The target was nucleoid-associated protein E7401_02585 from the Terrabacteria group, possibly a single domain of it: MAKGGFPKGMGNMGGMGGNMNQMLKQAKKMQEQMLKMQEEMEEKVYEASSGGGAVSVKISGKRELQEIIIKPEVVDPDDVEMLQDLIMAAVNEGMRKADASSADEMSKLTGGLNIPGLF

The starting binder was a nanobody, numbered sequentially along its chain: QVQLQESGGGLVQPGGSLRLSCAASGSISSIGTMGWYRQAPGKQRELVAAISRSGRTIYADSVKGRFTISRDNAKNTVYLQMNSLKPEDTAVYYCTALVRADYRDYWGQGTQVTVSS

Here is the predicted structure of the unmutated complex.
């Protein structure tokens, strides 16, 4: 148990401590970049539609529905099934776009780099 | 994967008739709403008619009384009977289908309908 990690109470960690501090600073900077990217992605808005634009939506990166616009030609009180289909399709497409964009941005940050413990 | 194949387009004189059909094929388990849209040059795509799986229909005002949409659920096929055709009906007509497994719109490549003397 005497040789675990860097002991507390040692003064200057010397050149080995400096290299470890440099790697820790780089890891923290990467973590800060990923957190900032997540915040920016959560504020992004994704647009999707169904039925050739008969239903359109805006979905945030937080997966919140921000806007829905329905053209009157698909609104029929005697046939809610069609409206339900179009709403489901538009919202789900918006969700898929948000998921794809988030995966793309994460891949760009971690592509080719292994970042232990970050994810 | 779902594929839609339209047929029945062509050139017809004013007052004439055409019947469009569109068959869905591929990895389909359940198709919800099917429909027809059209796009004339320089215009936005617009709904012509749609039909739910239970057979309820809607039509654009410009085609009511002249066009009839129907479907055969066993064949996953939708039809558009177009009567009393007018030059303003000239457009590319697109078949659509909603596949309920993933609630995605699928679109055919379109078929040209031209109404001209």
């Amino acid at each position: 148990m005497a040789k675990g990690g860097f002991p507390k109470g040692m003064g200057n960690m010397g050149g080995m401590g400096g290299n470890m501090n440099q790697m820790l600073k780089q890891a923290k900077k990467m973590q800060e970049q990923m957190l900032k990217m997540q915040e920016e992605m959560e504020e992004k808005v994704y647009e999707a539609s169904s039925g050739g634009g008969a239903v359109s939506v805006k979905i945030s990166g937080k997966r919140e529905l921000q806007e829905i616009i329905i053209k009157p030609e698909v609104v029929d009180p005697d046939d809610v099934e069609m409206l339900q289909d179009l709403i489901m399709a538009a919202v789900n497409e918006g969700m898929r776009k948000a998921d794809a964009s988030s995966a793309d941005e994460m891949s760009k940050l971690t592509g080719g780099l292994n970042i232990p413990g970050l994810f | 994967q779902v594929q839609l194949q339209e047929s029945g387009g062509g050139l017809v004189q004013p007052g004439g008739s055409l019947r469009l059909s569109c068959a869905a094929s591929g990895s389909i388990s359940s198709i919800g709403t099917m429909g027809w849209y059209r796009q004339a040059p320089g215009k936005q795509r617009e709904l012509v008619a749609a039909i739910s799986r239970s057979g309820r229909t809607i039509y654009a005002d410009s085609v009511k009384g002249r066009f009839t949409i129907s479907r055969d659920n066993a064949k996953n096929t939708v039809y558009l009977q177009m009567n009393s055709l007018k030059p303003e009906d000239t457009a590319v007509y697109y078949c659509t289908a909603l596949v309920r497994a993933d609630y995605r719109d699928y679109w055919g490549q379109g078929t040209q309908v031209t109404v001209s003397s």

The site centred on a helical stretch of the target, where acidic E81 and D85 lay among nonpolar M82, M88 and A89, with R96 farther along and loop residues G51, G52 and D79 nearby. All structures and outcomes here were computed, and none was measured. Each round made one swap in the working design, the best nanobody up to that point.

## Round 1: S52N

S52 in CDR2 only grazed the target's D79, E81 and M82. With asparagine there, predicted affinity fell. The variant could not be placed reliably, so crowding by the larger amide was only a guess.

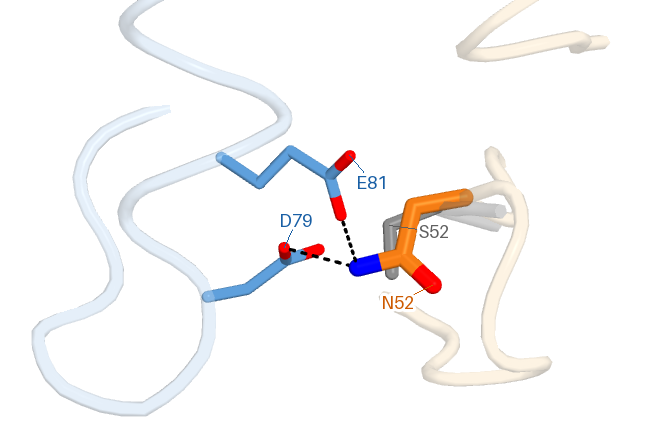
S52N near target D79 and E81, with the old side chain gray, the new one orange and target residues blue. Here and below, any dashes link polar atoms that lie close in one sampled model; the text goes by what most predictions agree on, which may be fewer bonds.

## Round 2: T33V

T33 in CDR1 rested against target M82 and D85, hydrogen bonding to D85 through both side chain and backbone. Valine left predicted affinity about level and was not kept. It preserved the packing and the backbone bond, suggesting that the hydroxyl was dispensable.

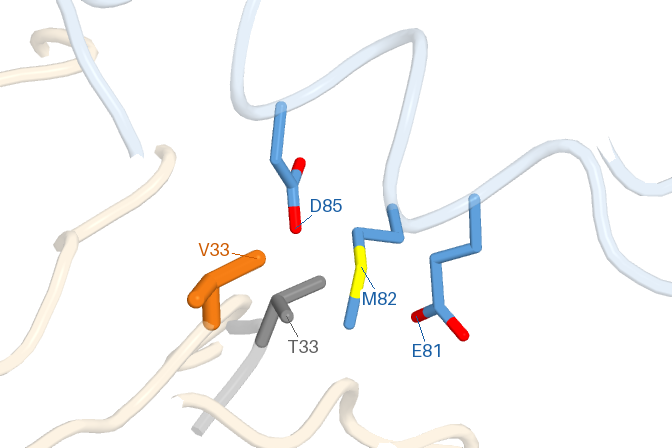
T33V with target E81, M82 and D85.

## Round 3: S54D

S54 in CDR2 hydrogen bonded to the target's E81. The swap to aspartate was expected to reduce affinity. No dependable pose emerged, but repulsion from that acidic patch was a plausible cause.

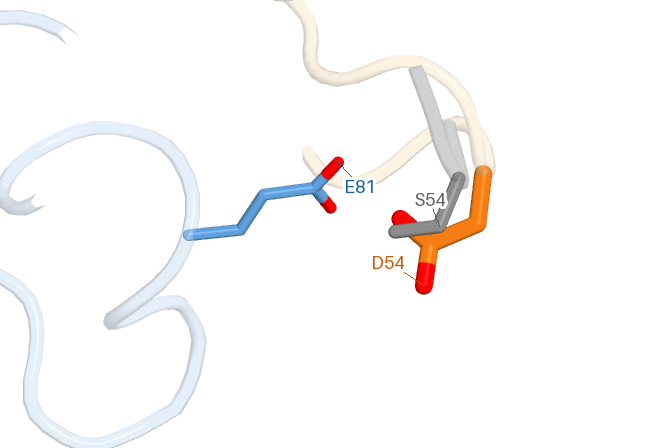
S54D laid onto the earlier pose, beside target E81.

## Round 4: A50M

A50 in CDR2 touched target M82. Predicted affinity rose with methionine, and A50M entered the working design. The longer, flexible side chain reached target G51 and L86 as well as M82, probably filling nonpolar space that alanine had left empty.

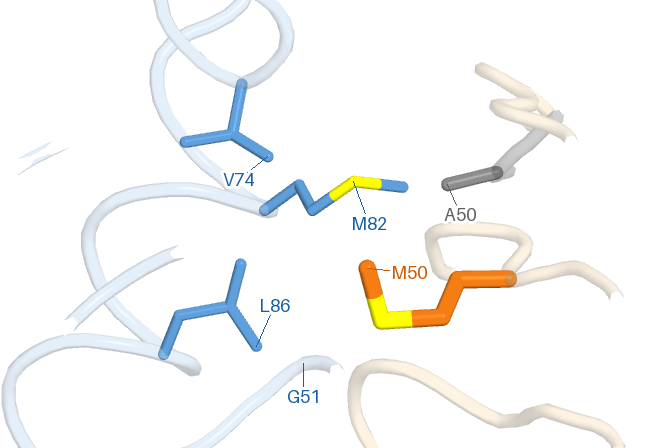
A50M with target G51, V74, M82 and L86.

## Round 5: R104N

R104 in CDR3 lay against the target's R96, bringing like charges together. Asparagine was expected to reduce affinity. It removed the charge conflict and hydrogen bonded to R96, so arginine's packing may have been worth more than the repulsion cost.

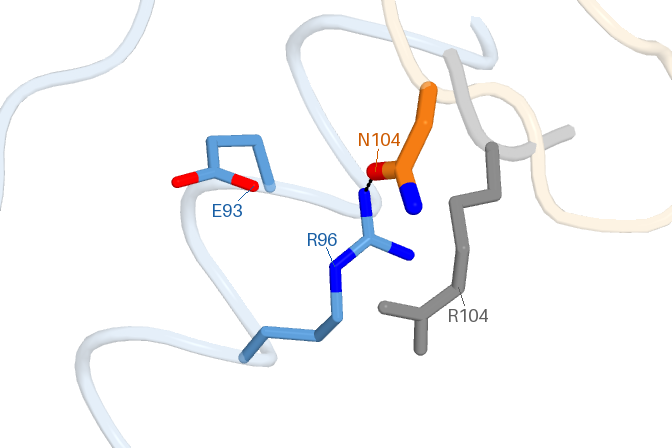
R104N with target E93 and R96.

## Round 6: L98R

L98 in CDR3 leaned on target D85. Predicted affinity fell steeply with arginine, and the model found no trustworthy pose. A long, charged side chain probably suited this largely nonpolar part of the helix poorly, despite the neighbouring acid.

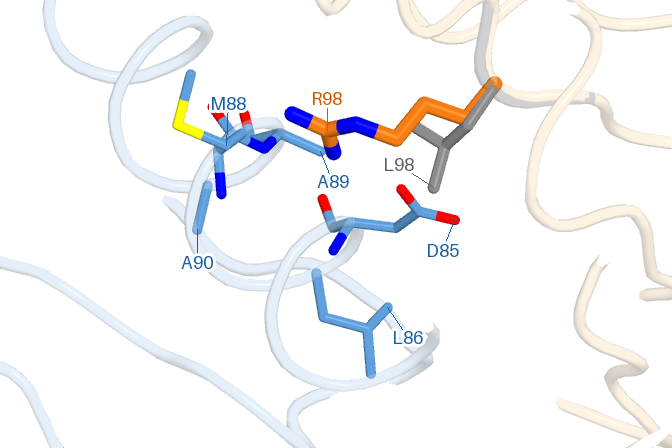
L98R laid onto the earlier pose, with target D85, L86, M88, A89 and A90.

## Round 7: D105G

D105 in CDR3 just brushed target A89. On changing it to glycine, predicted affinity fell. Glycine made no lasting contact, but so small a loss hardly explained the result; a floppier loop was one possibility.

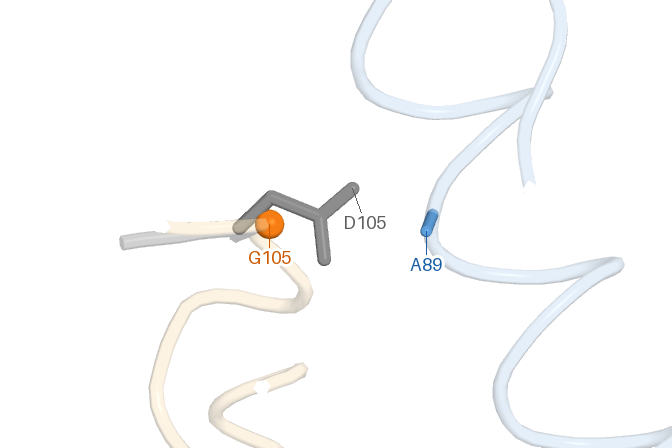
D105G near target A89.

## Round 8: T33S

The binder's T33 still touched target M82 and D85 and hydrogen bonded to the latter. Serine was expected to reduce affinity. It kept the hydrogen bonds but lost the packing against D85, while binder S54 let go of target E81. Taken with the valine result, this suggested that bulk mattered more here than the hydroxyl.

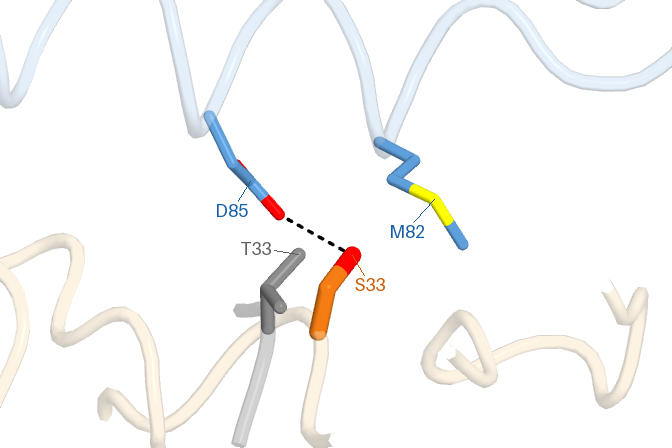
T33S with target M82 and D85.

## Round 9: Y103W

Y103 in CDR3 lay across target D85 and M88. Tryptophan was expected to enhance affinity, and Y103W joined A50M in the working design. The larger ring kept those contacts and extended to target N92, while its backbone hydrogen bonded to R96. Covering more of the helix apparently outweighed binder T33 slipping off target M82.

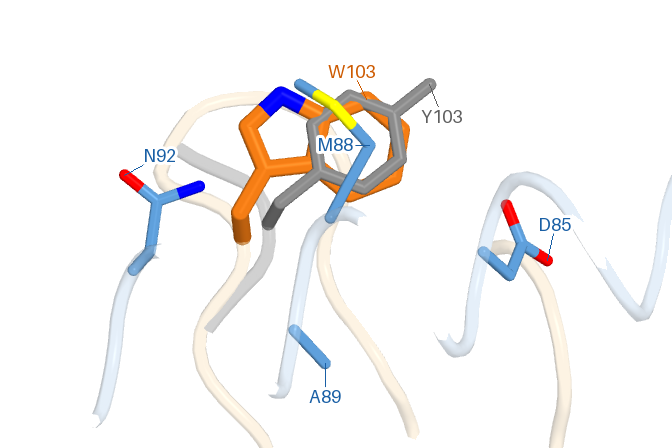
Y103W with target D85, M88, A89 and N92.

## Round 10: S52R

By now the binder's S52 sat against target M82. With arginine, predicted affinity fell sharply. The new side chain formed salt bridges with target D79 and E81, but binder T33 lost its hydrogen bonds and packing with D85. As with asparagine, extra size seemed to be the problem, here displacing a more valuable contact.

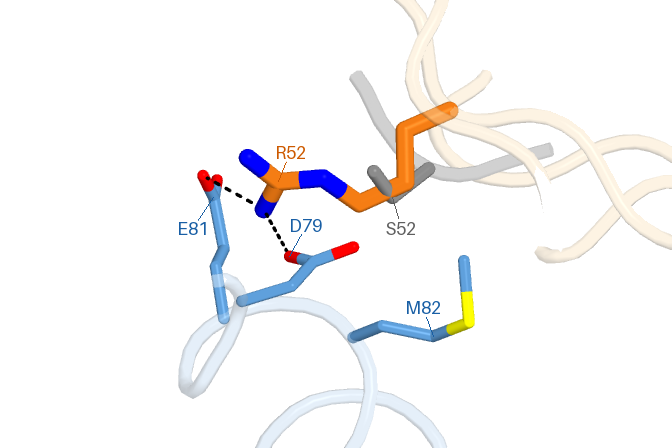
S52R with target D79, E81 and M82.

## Round 11: T33I

At this stage the binder's T33 held only target D85, through packing and hydrogen bonds. Predicted affinity rose with isoleucine, so T33I was carried forward. I33 kept the backbone bond and nestled against target M82, D85 and L86. Its extra carbon relative to valine probably gave it the reach to use that nonpolar patch.

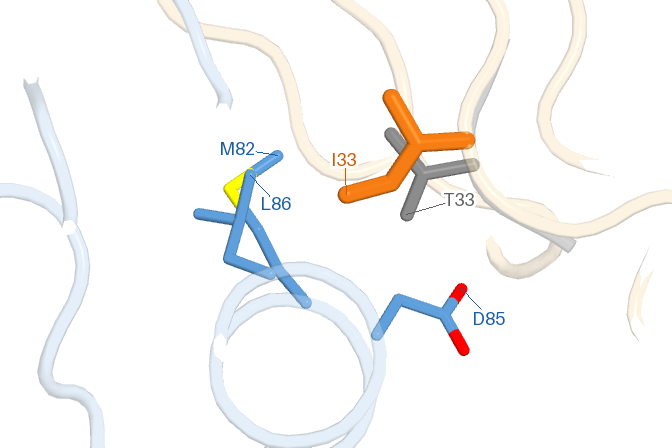
T33I with target M82, D85 and L86.

## Round 12: I28V

I28 in CDR1 had no persistent contact with the target. Predicted affinity was essentially unchanged by valine, and I28 stayed. Valine made no lasting contact either, as suited a position outside the interface.

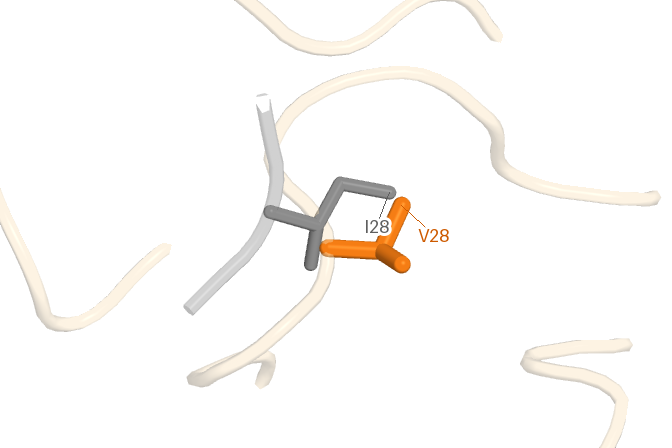
I28V, with no target residue close enough to be drawn.

## Round 13: S54R

The binder's S54 now hydrogen bonded to target D79 and E81. Arginine was expected to leave affinity much the same and was not adopted. It gave up those bonds, instead lying against D79 and bonding to the backbone of target D78. This looked like an even trade at a position that accepted positive charge more readily than negative.

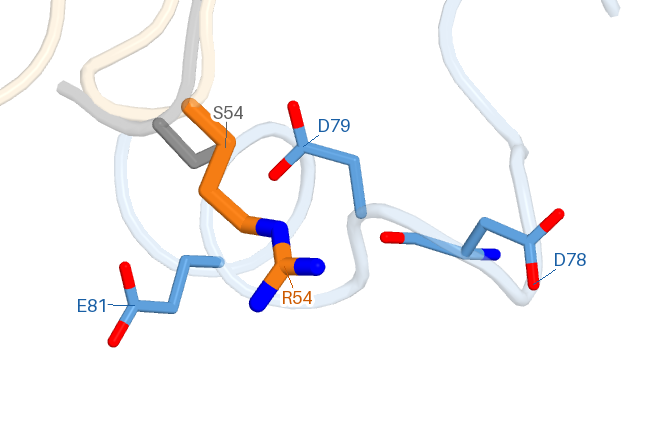
S54R with target D78, D79 and E81.

## Round 14: L98F

The binder's L98 sat against target D85 and A89. Phenylalanine was expected to reduce affinity. The ring added target M88, but binder M50 lost target M82 and binder S54 lost target E81. The bulkier residue may have nudged CDR2 out of position.

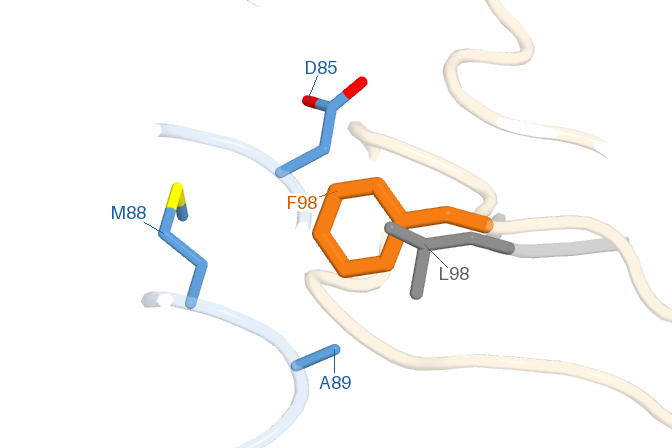
L98F with target D85, M88 and A89.

## Round 15: S52G

The binder's S52 was still touching target M82. Predicted affinity held roughly steady with glycine, so serine remained. G52 of the binder only skimmed M82, and some neighbouring contacts loosened while binder R100 settled against target E81. Across the swaps at this position, smallness seemed to be the main requirement.

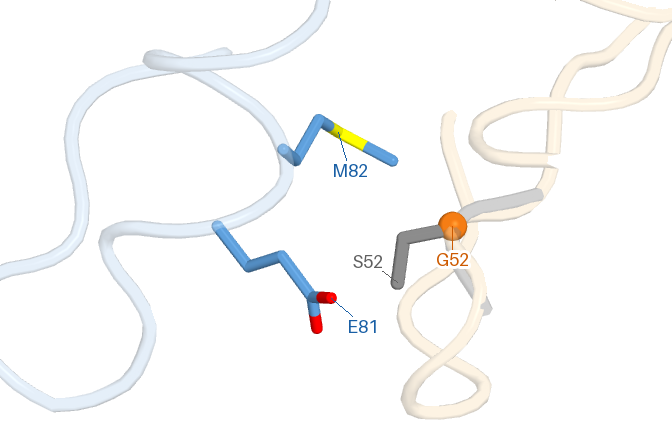
S52G with target E81 and M82.

## Round 16: L98V

The binder's L98 spanned target D85 and A89. Shortening it to valine was expected to reduce affinity greatly. V98 reached only A89, and binder R56 lost its hold on target E73, D76 and M82. Since shorter, bulkier and charged replacements had all fared worse, leucine's particular shape probably mattered.

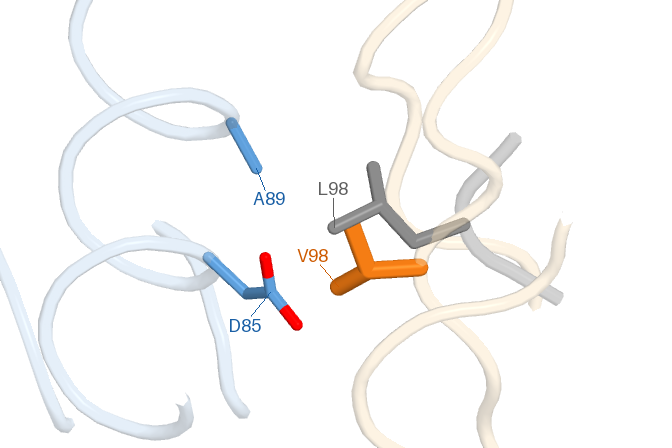
L98V with target D85 and A89.

## Round 17: G32H

G32 in CDR1 made only glancing contact with target D85. Histidine brought a large fall in predicted affinity. It hydrogen bonded to target E81 and pressed against E81 and D85, but binder I33 lost its backbone bond to D85 and binder M50 lost target L86. The ring probably wedged the loop away from the helix.

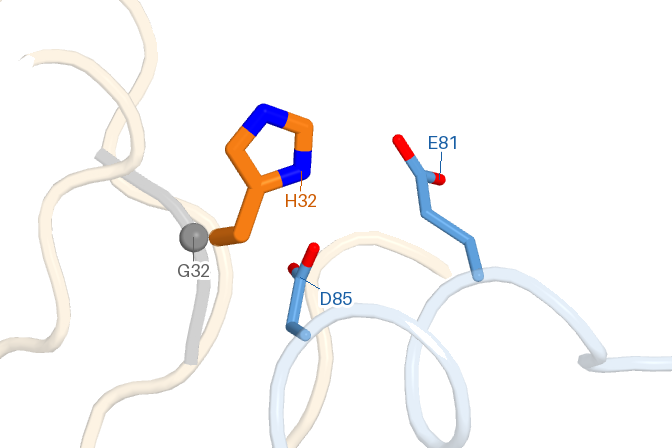
G32H with target E81 and D85.

## The final design

The best design combined A50M, Y103W and T33I. Its interface was modelled with confidence, and its predicted affinity was far above that of the start: QVQLQESGGGLVQPGGSLRLSCAASGSISSIGIMGWYRQAPGKQRELVAMISRSGRTIYADSVKGRFTISRDNAKNTVYLQMNSLKPEDTAVYYCTALVRADWRDYWGQGTQVTVSS

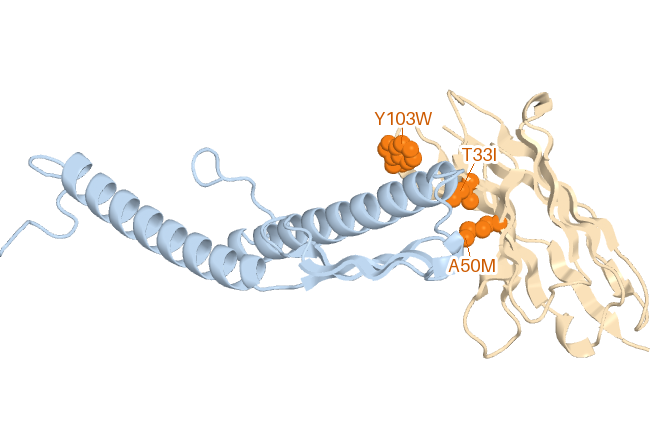
The final complex, with the target pale blue, the binder pale orange and the side chains that differ from the start as orange spheres.

## What this target wanted

The predictions favored broader nonpolar coverage of the target helix: binder I33 and M50 against target M82 and L86, leucine at binder position 98 against D85 and A89, and binder W103 along M88 and N92. The backbone bond from binder position 33 to target D85 also appeared important, since both swaps that broke it brought large predicted losses.

Around that core, binder S54 hydrogen bonded to target D79 and E81, while binder R56 and R100, neither of them varied, formed salt bridges with D76 and with E81 and D85, respectively. The models also preferred keeping binder R104 and D105 over the replacements tried.

The predictions argued against enlarging binder positions 32 and 52, shrinking 33 to serine, putting an acid at 54 or replacing L98. New salt bridges and hydrogen bonds did not pay off when they came at the cost of the existing fit against the helix.